The target is 4-hydroxy-tetrahydrodipicolinate reductase from Bacillaceae.

Target sequence: MEKTVNIVIAGPRGNMGSEAVKLVENTATFNLIAVVDSKHEGKKLSDLDHFSNVDVPIFTNMETCFQEHDVDVLIDLTAPQFGRKHMEIAFQYGVSPVVGTTGFTEEDIVELRQIAETKEIGAIIAPNFAIGAILMMKFSQLAAKYMTDVRLSNVIMIVS

Starting minibinder: DKEAIKEALREAIAALQKAIDKLKKKLEEGDDDEEDDDELISLLKSVSGGPVAVLRRSPDFTRQNAMMLIVASLQRKKYKDELEELENQ

The two are predicted to dock like this:
């Protein structure tokens, strides 16, 4: 229990953002340091409705947050137009980003991978937070039809 | 067809829960088993139905396990909400 992971959440007020706050608060090895939000600079998250007892500062500037705190992981659940910039800021400060937004081009992925490799920082883009079960169902139905070439279904069957 | 979608969601949710339990144990014990990492990443890609991009694995296994736990947990919550929505139709 000596290993803690210092986490900042950007975009805490949205549906998935509030779930990320709950996840971090309910995970013993995670330590929520602060949140980043476009509003409410200088307040605590506990000052906002639905976040009672989450007594962490709100920053409106992500760089300021990372300058003032030692952060291990960023959970970024903001809007798609900010995802690349937020990853670049995280890399600049040695923070490992988990970005749940969409809108990354193939060129974005190639360039961000090169930055992550040069900086030696782990990073994940998981845009699937916005993609529903319909895409997964299509893959499962197609795979079940053929039975023998079902990489997605094979992984599901292995872990079930 | 709604029933097939619900069943796929239940399977994905169960698989994600197993991954979550394993990742929590790895975080508590400081486990650094690369074979487990490959299996977990493959699982996350398969159940997501979309392009999960691990741009780089963290050389710090605590960070890597934390990032994967975050992805698995939020994805499970998303699918659980979708299943509940379909069950209410």
């Amino acid at each position: 229990m000596e290993k803690t992971v210092n986490i900042v959440i950007a975009g805490p007020r949205g549906n998935m953002g509030s779930e990320a706050v709950k996840l971090v608060e309910n995970t013993a090895t995670f330590n929520l340091i602060a949140v980043v939000d476009s509003k409410h600079e200088g307040k605590k998250l506990s000052d906002l409705d639905h976040f009672s007892n989450v007594d962490v500062p709100i920053f409106t500037n992500m760089e300021t947050c990372f300058q003032e705190h030692d952060v291990d992981v960023l959970i970024d659940l903001t809007a798609p137009q900010f995802g690349r910039k937020h990853m670049e800021i995280a890399f600049q400060y040695g923070v490992s980003p988990v970005v749940g937004t969409t809108g990354f081009t193939e060129e974005d992925i190639v360039e961000l991978r090169q930055i992550a490799e040069t900086k030696e920082i782990g990073a994940i883009i998981a845009p699937n937070f916005a993609i529903g079960a319909i895409l997964m169902m299509k893959f499962s139905q197609l795979a079940a039809k053929y039975m023998t070439d079902v990489r997605l279904s094979n992984v599901i069957m292995i872990v079930s | 067809d709604k029933e097939a979608i619900k069943e796929a969601l239940r399977e994905a949710i169960a698989a994600l829960q197993k991954a979550i339990d394993k990742l929590k144990k790895k975080l508590e014990e400081g486990d650094d088993d690369e074979e487990d990492d490959d299996e977990l990443i493959s699982l996350l890609k398969s159940v997501s139905g979309g392009p999960v991009a691990v741009l780089r694995r963290s050389p710090d296994f605590t960070r890597q396990n934390a990032m994967m736990l975050i992805v698995a947990s939020l994805q499970r919550k998303k699918y659980k909400d979708e299943l509940e929505e379909l069950e209410n139709q």

All structures and effects on binding described here are computed predictions, not measurements.

What happens when the binder takes S to A at position 46, which touches target V155, and V to A at position 54, whose backbone hydrogen-bonds to target R113?

Predicted affinity is about the same, so the starting design remains the incumbent, the best so far and the basis for the next variant. Binder A46 has no steady contact, and A54 only grazes target R113, A123 and I124. Neither original side chain seems essential.

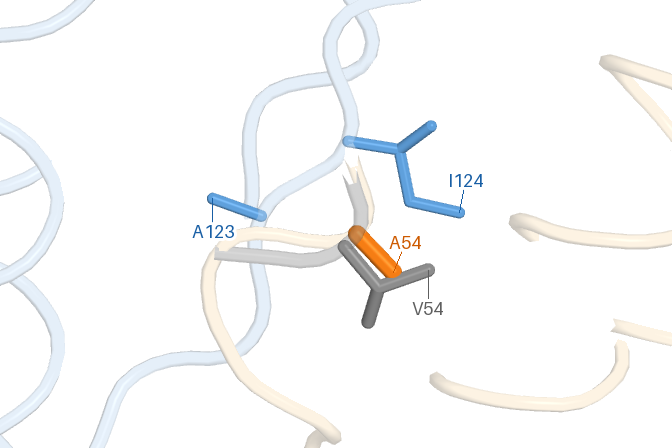
V to A at position 54 is shown beside target A123 and I124, with the old side chain gray, the new one orange and target residues blue. Throughout, dashed lines are the polar contacts of just the one model drawn; the text counts only contacts that most of the models share.

Binder L43 has no steady contact, A66 meets target V5 and F30, I70 meets target L23, F30 and I75, and E82 touches target G132 and hydrogen-bonds to the A133 backbone. What follows from L to I at position 43, A to M at 66, I to M at 70 and E to K at 82?

Predicted affinity decreases, and the edits are dropped. The pose shifts: M66 keeps its partners, M70 trades target F30 for A20, and K82 touches target I131 without the old hydrogen bond. Added bulk or the charge reversal could be responsible.

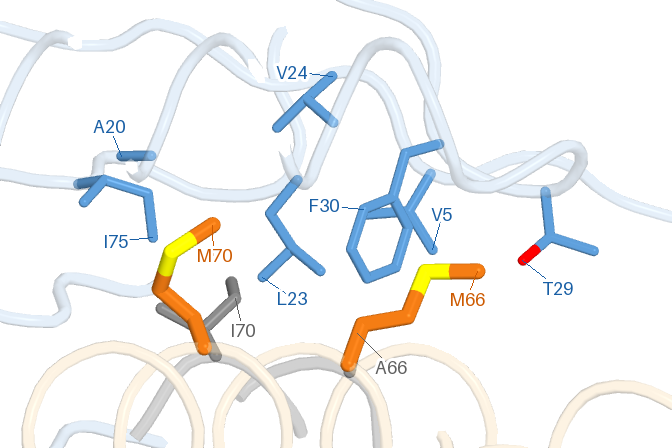
I to M at position 70 and A to M at 66 appear near target V5, L23, F30 and I75.

How does the binder fare with K to I at position 18, away from the interface, and V to L at position 54, the strand residue whose backbone bonds to target R113?

The calculation finds little difference, and the incumbent stays. L54 rests against target I124, while a few contacts elsewhere disappear. Position 54 appears to accept both smaller and larger side chains.

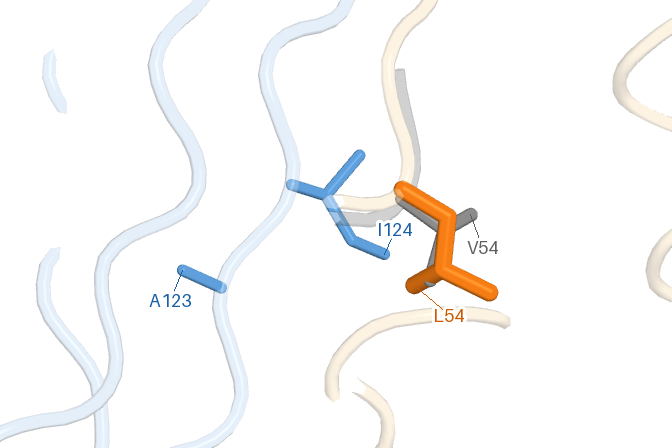
V to L at position 54 is shown with target A123 and I124.

Binder L9 touches target A133, E11 and L43 lack steady partners, and I70 lies against target L23, F30 and I75. What comes of L to V at position 9, E to A at 11, L to R at 43 and I to M at 70?

Predicted affinity is essentially unchanged, so nothing is carried forward. V9 meets target M137, and M70 adds target A20 and V24 to the original contacts. Flexible methionine seems to fit this hydrophobic patch, although wider contact brings no evident advantage.

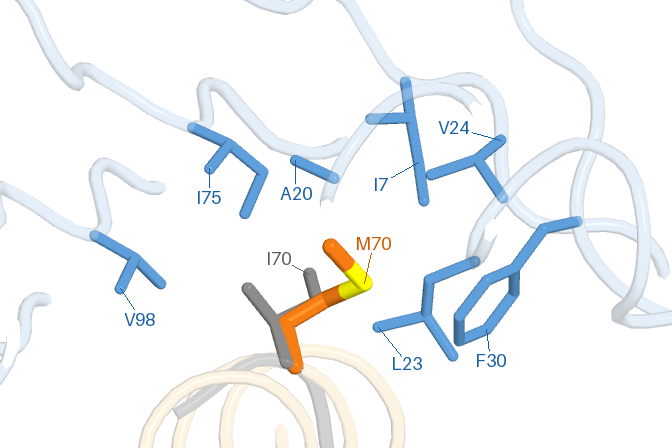
I to M at position 70 is shown among target A20, L23, V24, F30 and I75.

What if I to M at position 70, on that same patch, comes only with K to Q at position 18, outside the interface?

Again predicted affinity holds level and the incumbent stands. In a shifted pose, M70 once more reaches target A20 and V24. This suggests that the earlier loss involving M70 depended on its companion edits.

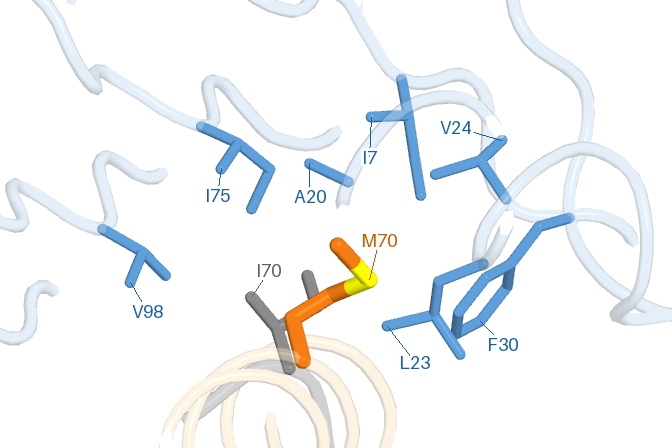
I to M at position 70 appears with target I7, A20, L23, V24 and V98.

The binder's V54 backbone bonds to target R113, while R56 lies along target A116, E117, E120 and I121, forming a salt bridge with E117. What is the effect of V to Y at position 54 and R to W at position 56?

The variant is neither favored nor disfavored by the calculation and is set aside. Y54 touches target I124. W56 loses the salt bridge but preserves a backbone hydrogen bond with target A123, so strand pairing and aromatic packing may make up for the missing charge.

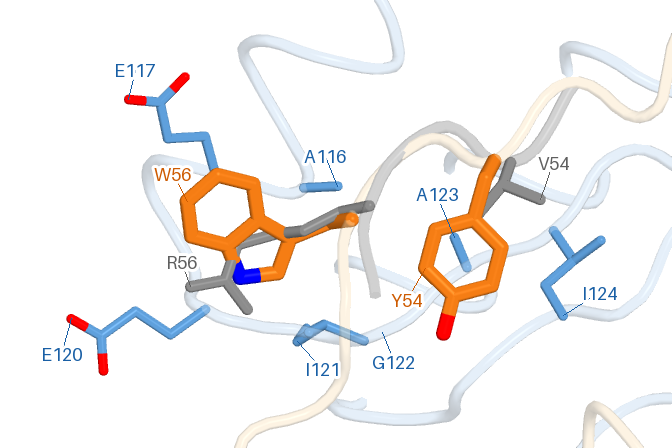
R to W at position 56 and V to Y at 54 are shown along target A116, E117, E120 and I124.

Binder A8 grazes target M137, V47 has no steady partner, A66 meets target V5 and F30, and S73 touches target L23. How do A to E at position 8, V to I at 47, A to M at 66 and S to E at 73 fare?

Predicted affinity is far lower, and the incumbent stays. E8, M66 and E73 keep the same neighbors, but binder L27 loses target F30 and binder R63 loses its bond to the target D72 backbone. Methionine may crowd a site suited to alanine, or glutamate may sit poorly against nonpolar residues; the variant cannot separate these effects.

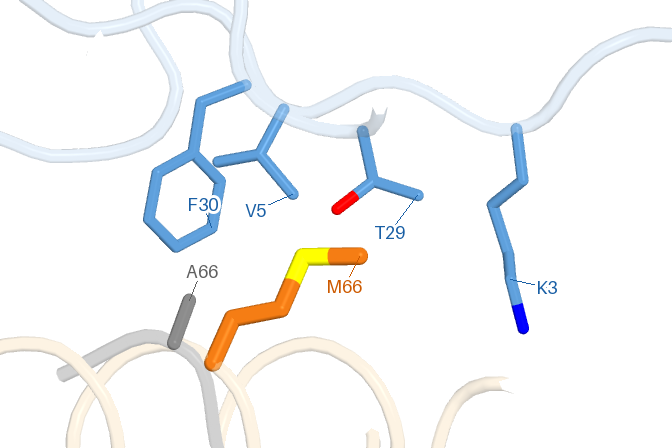
A to M at position 66 is shown near target K3, V5, T29 and F30.

Binder L55 nestles among target M87, L112, R113, A123 and I125, and binder L74 among target M16, E19, A20, L23 and F129. What do L to A at position 55 and L to K at position 74 do?

The calculation strongly disfavors the pair, which is discarded. The pose shifts and A55 retains only target A123. K74 touches target M16 and L77 and hydrogen-bonds to N128 and the A126 backbone. These polar bonds probably cannot repay the hydrophobic packing lost across both sites.

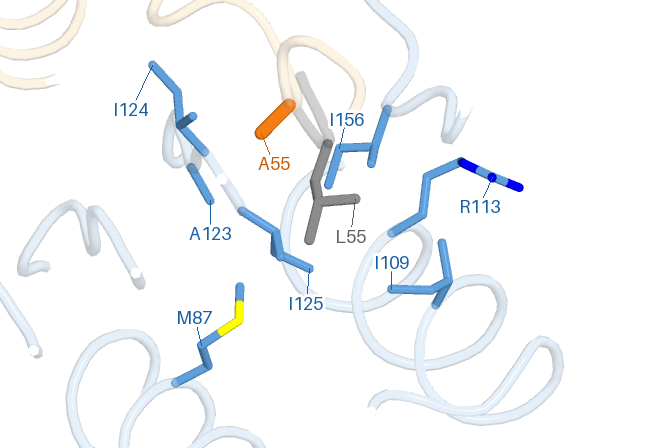
L to A at position 55 is shown among target M87, I109, R113, A123 and I125.

Binder E11 and F61 lack steady contacts, G50 brushes target N128, and I70 meets target L23, F30 and I75. What results from E to R at position 11, G to Y at 50, F to Y at 61 and I to V at 70?

Predicted affinity hardly moves, leaving the incumbent in place. Y50 reaches target P127 and I131, and V70 keeps the isoleucine's partners. A somewhat smaller hydrophobic residue seems tolerable at 70.

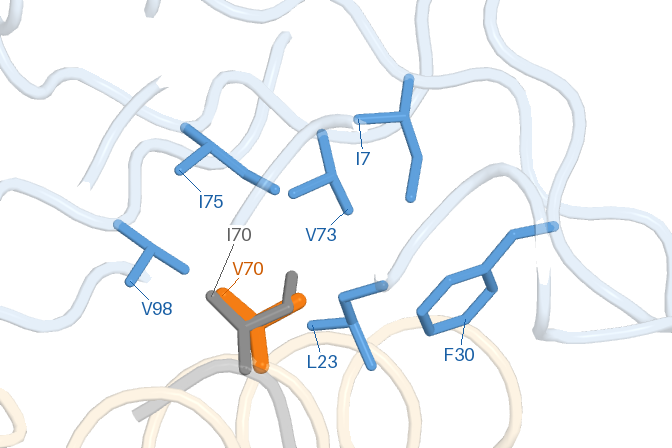
I to V at position 70 appears beside target L23, F30 and I75.

Suppose I to V at position 70 comes instead with K to Q at 18, L to E at 69 and V to A at 71. With binder K18 off the interface, L69 on target F30 and V71 on target I124 and A126, what happens?

Predicted affinity is lower, and these edits are left behind. In a shifted pose, V70 trades target L23 for V98, A71 loses target A126, and E69 puts a charge against target F30. Thinning this hydrophobic helix face while adding a charge plausibly explains the decline.

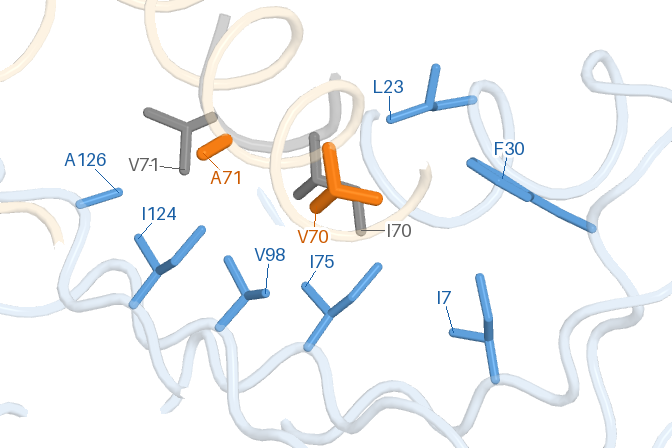
I to V at position 70 and V to A at 71 are shown with target L23, F30, I124 and A126.

What about A to R at position 53, whose backbone pairs with target I125, together with L to T at position 86, which has no steady contact?

Predicted affinity increases, and this variant becomes the incumbent. R53 keeps the backbone pairing and forms a salt bridge with target E106, despite the nearby positive charge of target R113. The pose shifts, bringing binder V52, V54 and Q75 against target A126, I124 and F129, respectively. The salt bridge is a likely contributor, though neither edit is tested alone.

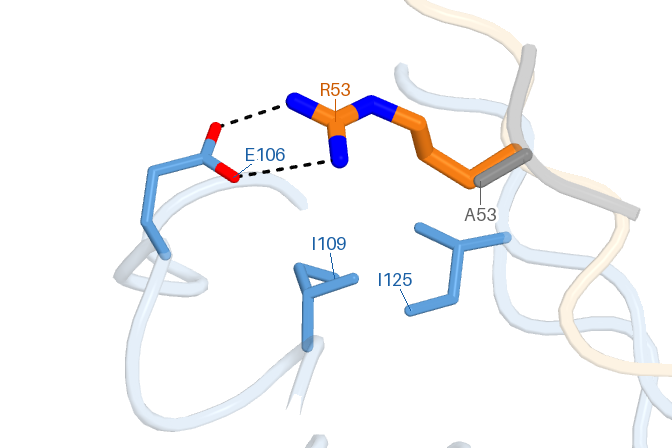
A to R at position 53 is shown with target E106, I109 and I125.

Binder L55 fills the pocket around target M87 and I125, R56 pairs with target E117, M67 contacts target V73, S96, V98 and G122, and L74 meets target M16, E19 and A20. What follows from L to V at position 55, R to E at 56, M to P at 67 and L to A at 74?

Predicted affinity decreases sharply, so the incumbent stays. The binder cannot be placed reliably, leaving its new contacts unknown. On chemical grounds, smaller side chains could leave gaps, glutamate could repel target E117, and proline could disrupt the helix.

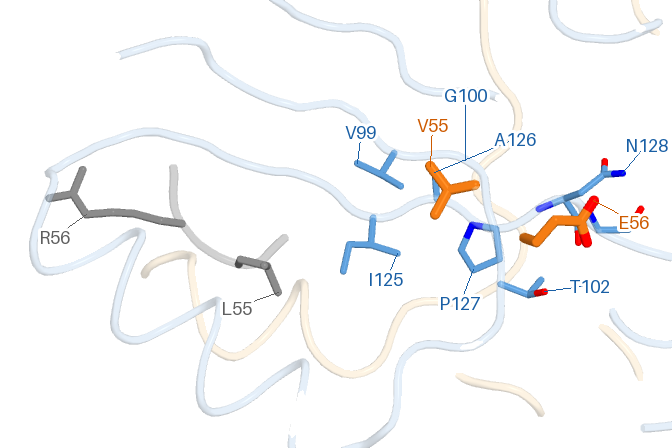
L to V at position 55 and R to E at 56 are laid onto the incumbent's pose, with target V99, I125, P127 and F129 drawn.

Binder R63 forms a salt bridge with target D72 and hydrogen bonds with D72, G94 and S96, while L27 touches target T29 and F30, Q75 target F129, and E82 target I131. How do L to V at position 27, R to Y at 63, Q to R at 75 and E to Q at 82 compare?

This combination is disfavored by the calculation and is not kept. V27, R75 and Q82 gain hydrogen bonds to target T29, P127 and I131, respectively. Y63 still bonds to target D72 but lacks the salt bridge and the wider network, a loss that may outweigh those gains.

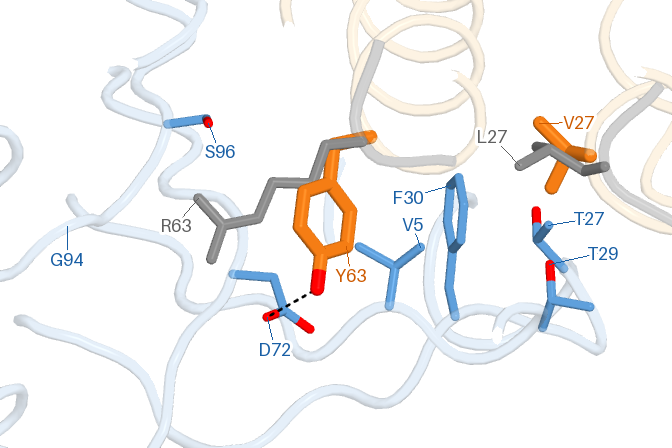
R to Y at position 63 and L to V at 27 appear with target T29, F30, D72, G94 and S96.

Binder R53 and R56 form salt bridges with target E106 and E117, respectively. What happens with R to Q at position 53 and R to K at position 56?

Predicted affinity is similar, and the incumbent keeps both arginines. K56 preserves the bridge to target E117, while Q53 exchanges its bridge for a hydrogen bond to target R113. That bond and relief from charge repulsion may compensate, so pairing with target E106 seems dispensable.

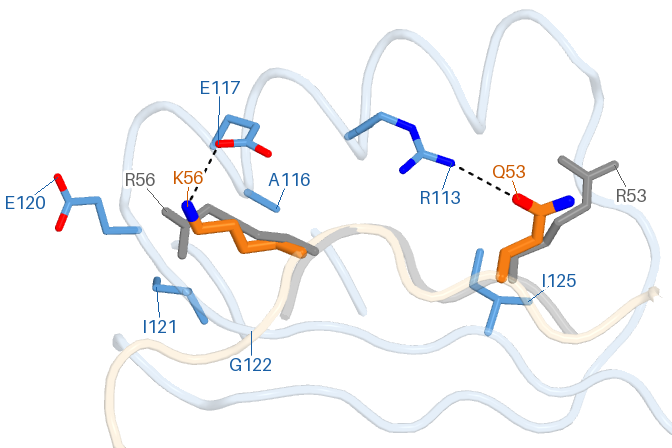
R to K at position 56 and R to Q at 53 are shown near target R113, E117 and I125.

What comes of V to A at position 47, which grazes target I134, and L to Q at position 74, which lies against target M16, E19 and A20?

The result is lower predicted affinity, and neither edit is retained. The pose shifts, A47 brushes target K138, and Q74 keeps only target M16. Together with the earlier lysine variant, this suggests that position 74 prefers a hydrophobic side chain.

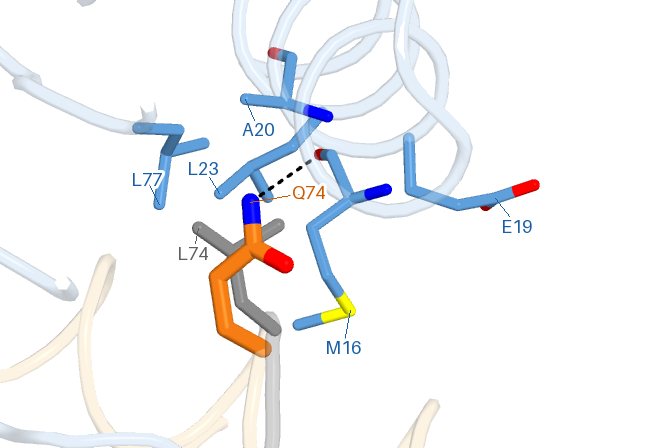
L to Q at position 74 is shown among target M16, E19, A20, L23 and L77.

Binder I5 now has no steady partner, G49 skims target A133 and M136, R56 pairs with target E117, and Q75 touches target F129. What is the effect of I to R at position 5, G to N at 49, R to K at 56 and Q to L at 75?

The calculation shows no clear preference, so the incumbent remains. N49 settles against target A133, while L75 only grazes target F129. K56 again keeps the salt bridge, suggesting that lysine can stand in for arginine.

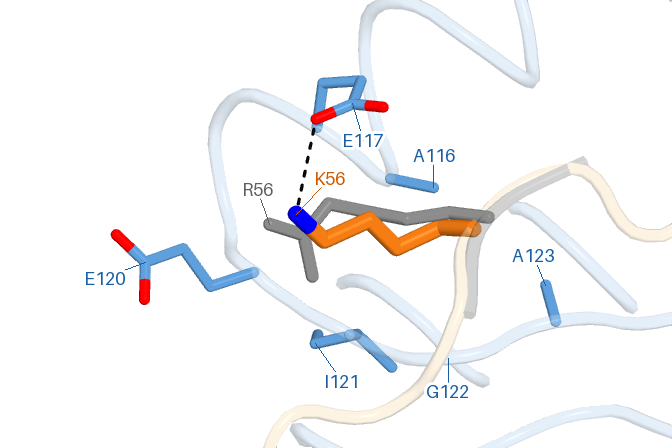
R to K at position 56 appears beside target A116, E117, E120 and I121.

Binder I5 lacks a steady contact, while P51, Q75 and K78 all touch target F129; P51 also meets target P127, and K78 hydrogen-bonds to target N128. How do I to E at position 5, P to A at 51, Q to L at 75 and K to Y at 78 fare?

Predicted affinity is higher, and all four edits enter the new incumbent. E5 touches target I131, A51 and L75 lie against target F129, and Y78 rests on target N128. A less polar helix surface may suit this target loop, but L75 also appeared in a neutral variant, and no single edit can take the credit.

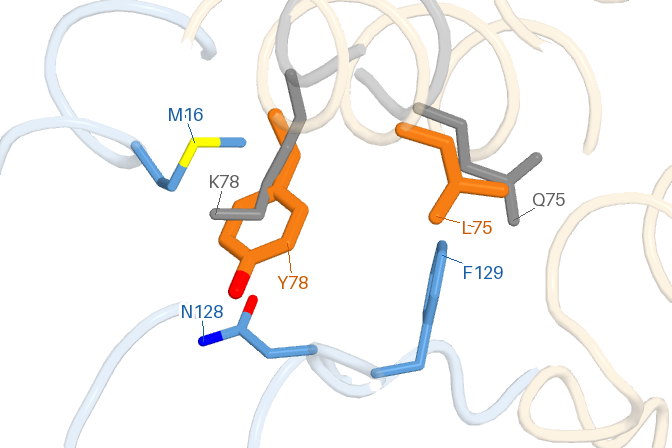
K to Y at position 78 and Q to L at 75 are shown with target M16, N128 and F129.

Binder R53 and R56 pair with target E106 and E117, S58 grazes target G122, and T62 touches target K3. What results from R to Y at position 53, R to F at 56, S to Y at 58 and T to I at 62?

Predicted affinity decreases, and the incumbent stands. In a shifted pose, Y53 lies against target I109, I125 and P127, while Y58 and I62 make only glancing contacts. Both salt bridges vanish, and F56 loses the backbone bond to target A123 that tryptophan preserved. Aromatic packing apparently fails to cover these combined losses.

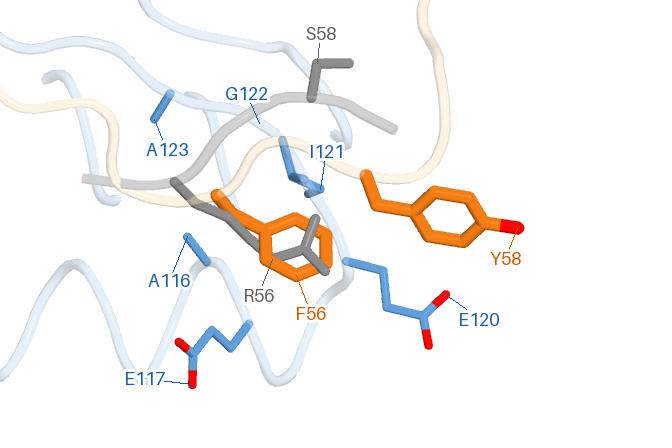
R to F at position 56 and S to Y at 58 appear along target E117, E120, G122 and A123.

The best design overall has higher predicted affinity than the start and a confidently modelled interface. It carries I to E at position 5, P to A at 51, A to R at 53, Q to L at 75, K to Y at 78 and L to T at 86.

Final sequence: DKEAEKEALREAIAALQKAIDKLKKKLEEGDDDEEDDDELISLLKSVSGGAVRVLRRSPDFTRQNAMMLIVASLLRKYYKDELEETENQ

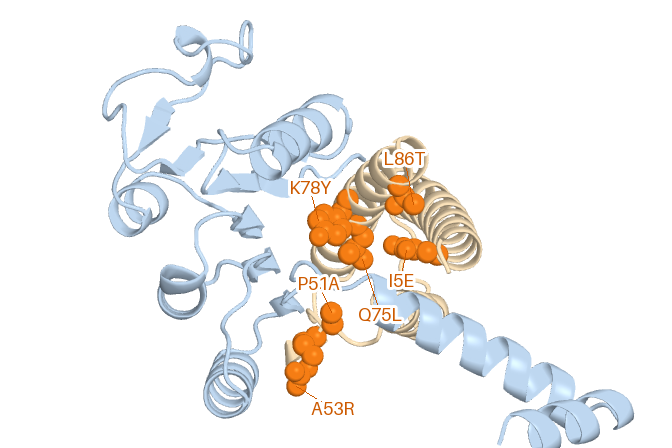
The final complex is shown with the target pale blue, the binder pale orange and side chains that differ from the start as orange spheres.

The predictions favor a binder that combines a paired strand with a hydrophobic helix face, although grouped edits make individual preferences inferences. On the strand, binder positions 53 and 56 bond to the backbones of target I125 and A123, with leucine at 55 filling the neighboring pocket. Arginine or glutamine suits 53; arginine, lysine or tryptophan is accepted at 56; and 54 is permissive.

On the helix, the predictions favor arginine at 63 facing target D72, small alanine at 66, and hydrophobic residues at 67, 69, 70, 71 and 74, with some freedom of size at 70. Leucine at 75 and tyrosine at 78 are favored near target N128 and F129, in company with binder E5 and A51. The changes to avoid are those seen in disfavored variants: shrinking 55 or 71, enlarging 66, placing proline at 67, adding charge at 69 or 73, making 74 polar, or replacing the arginine at 63 or both strand arginines with aromatics.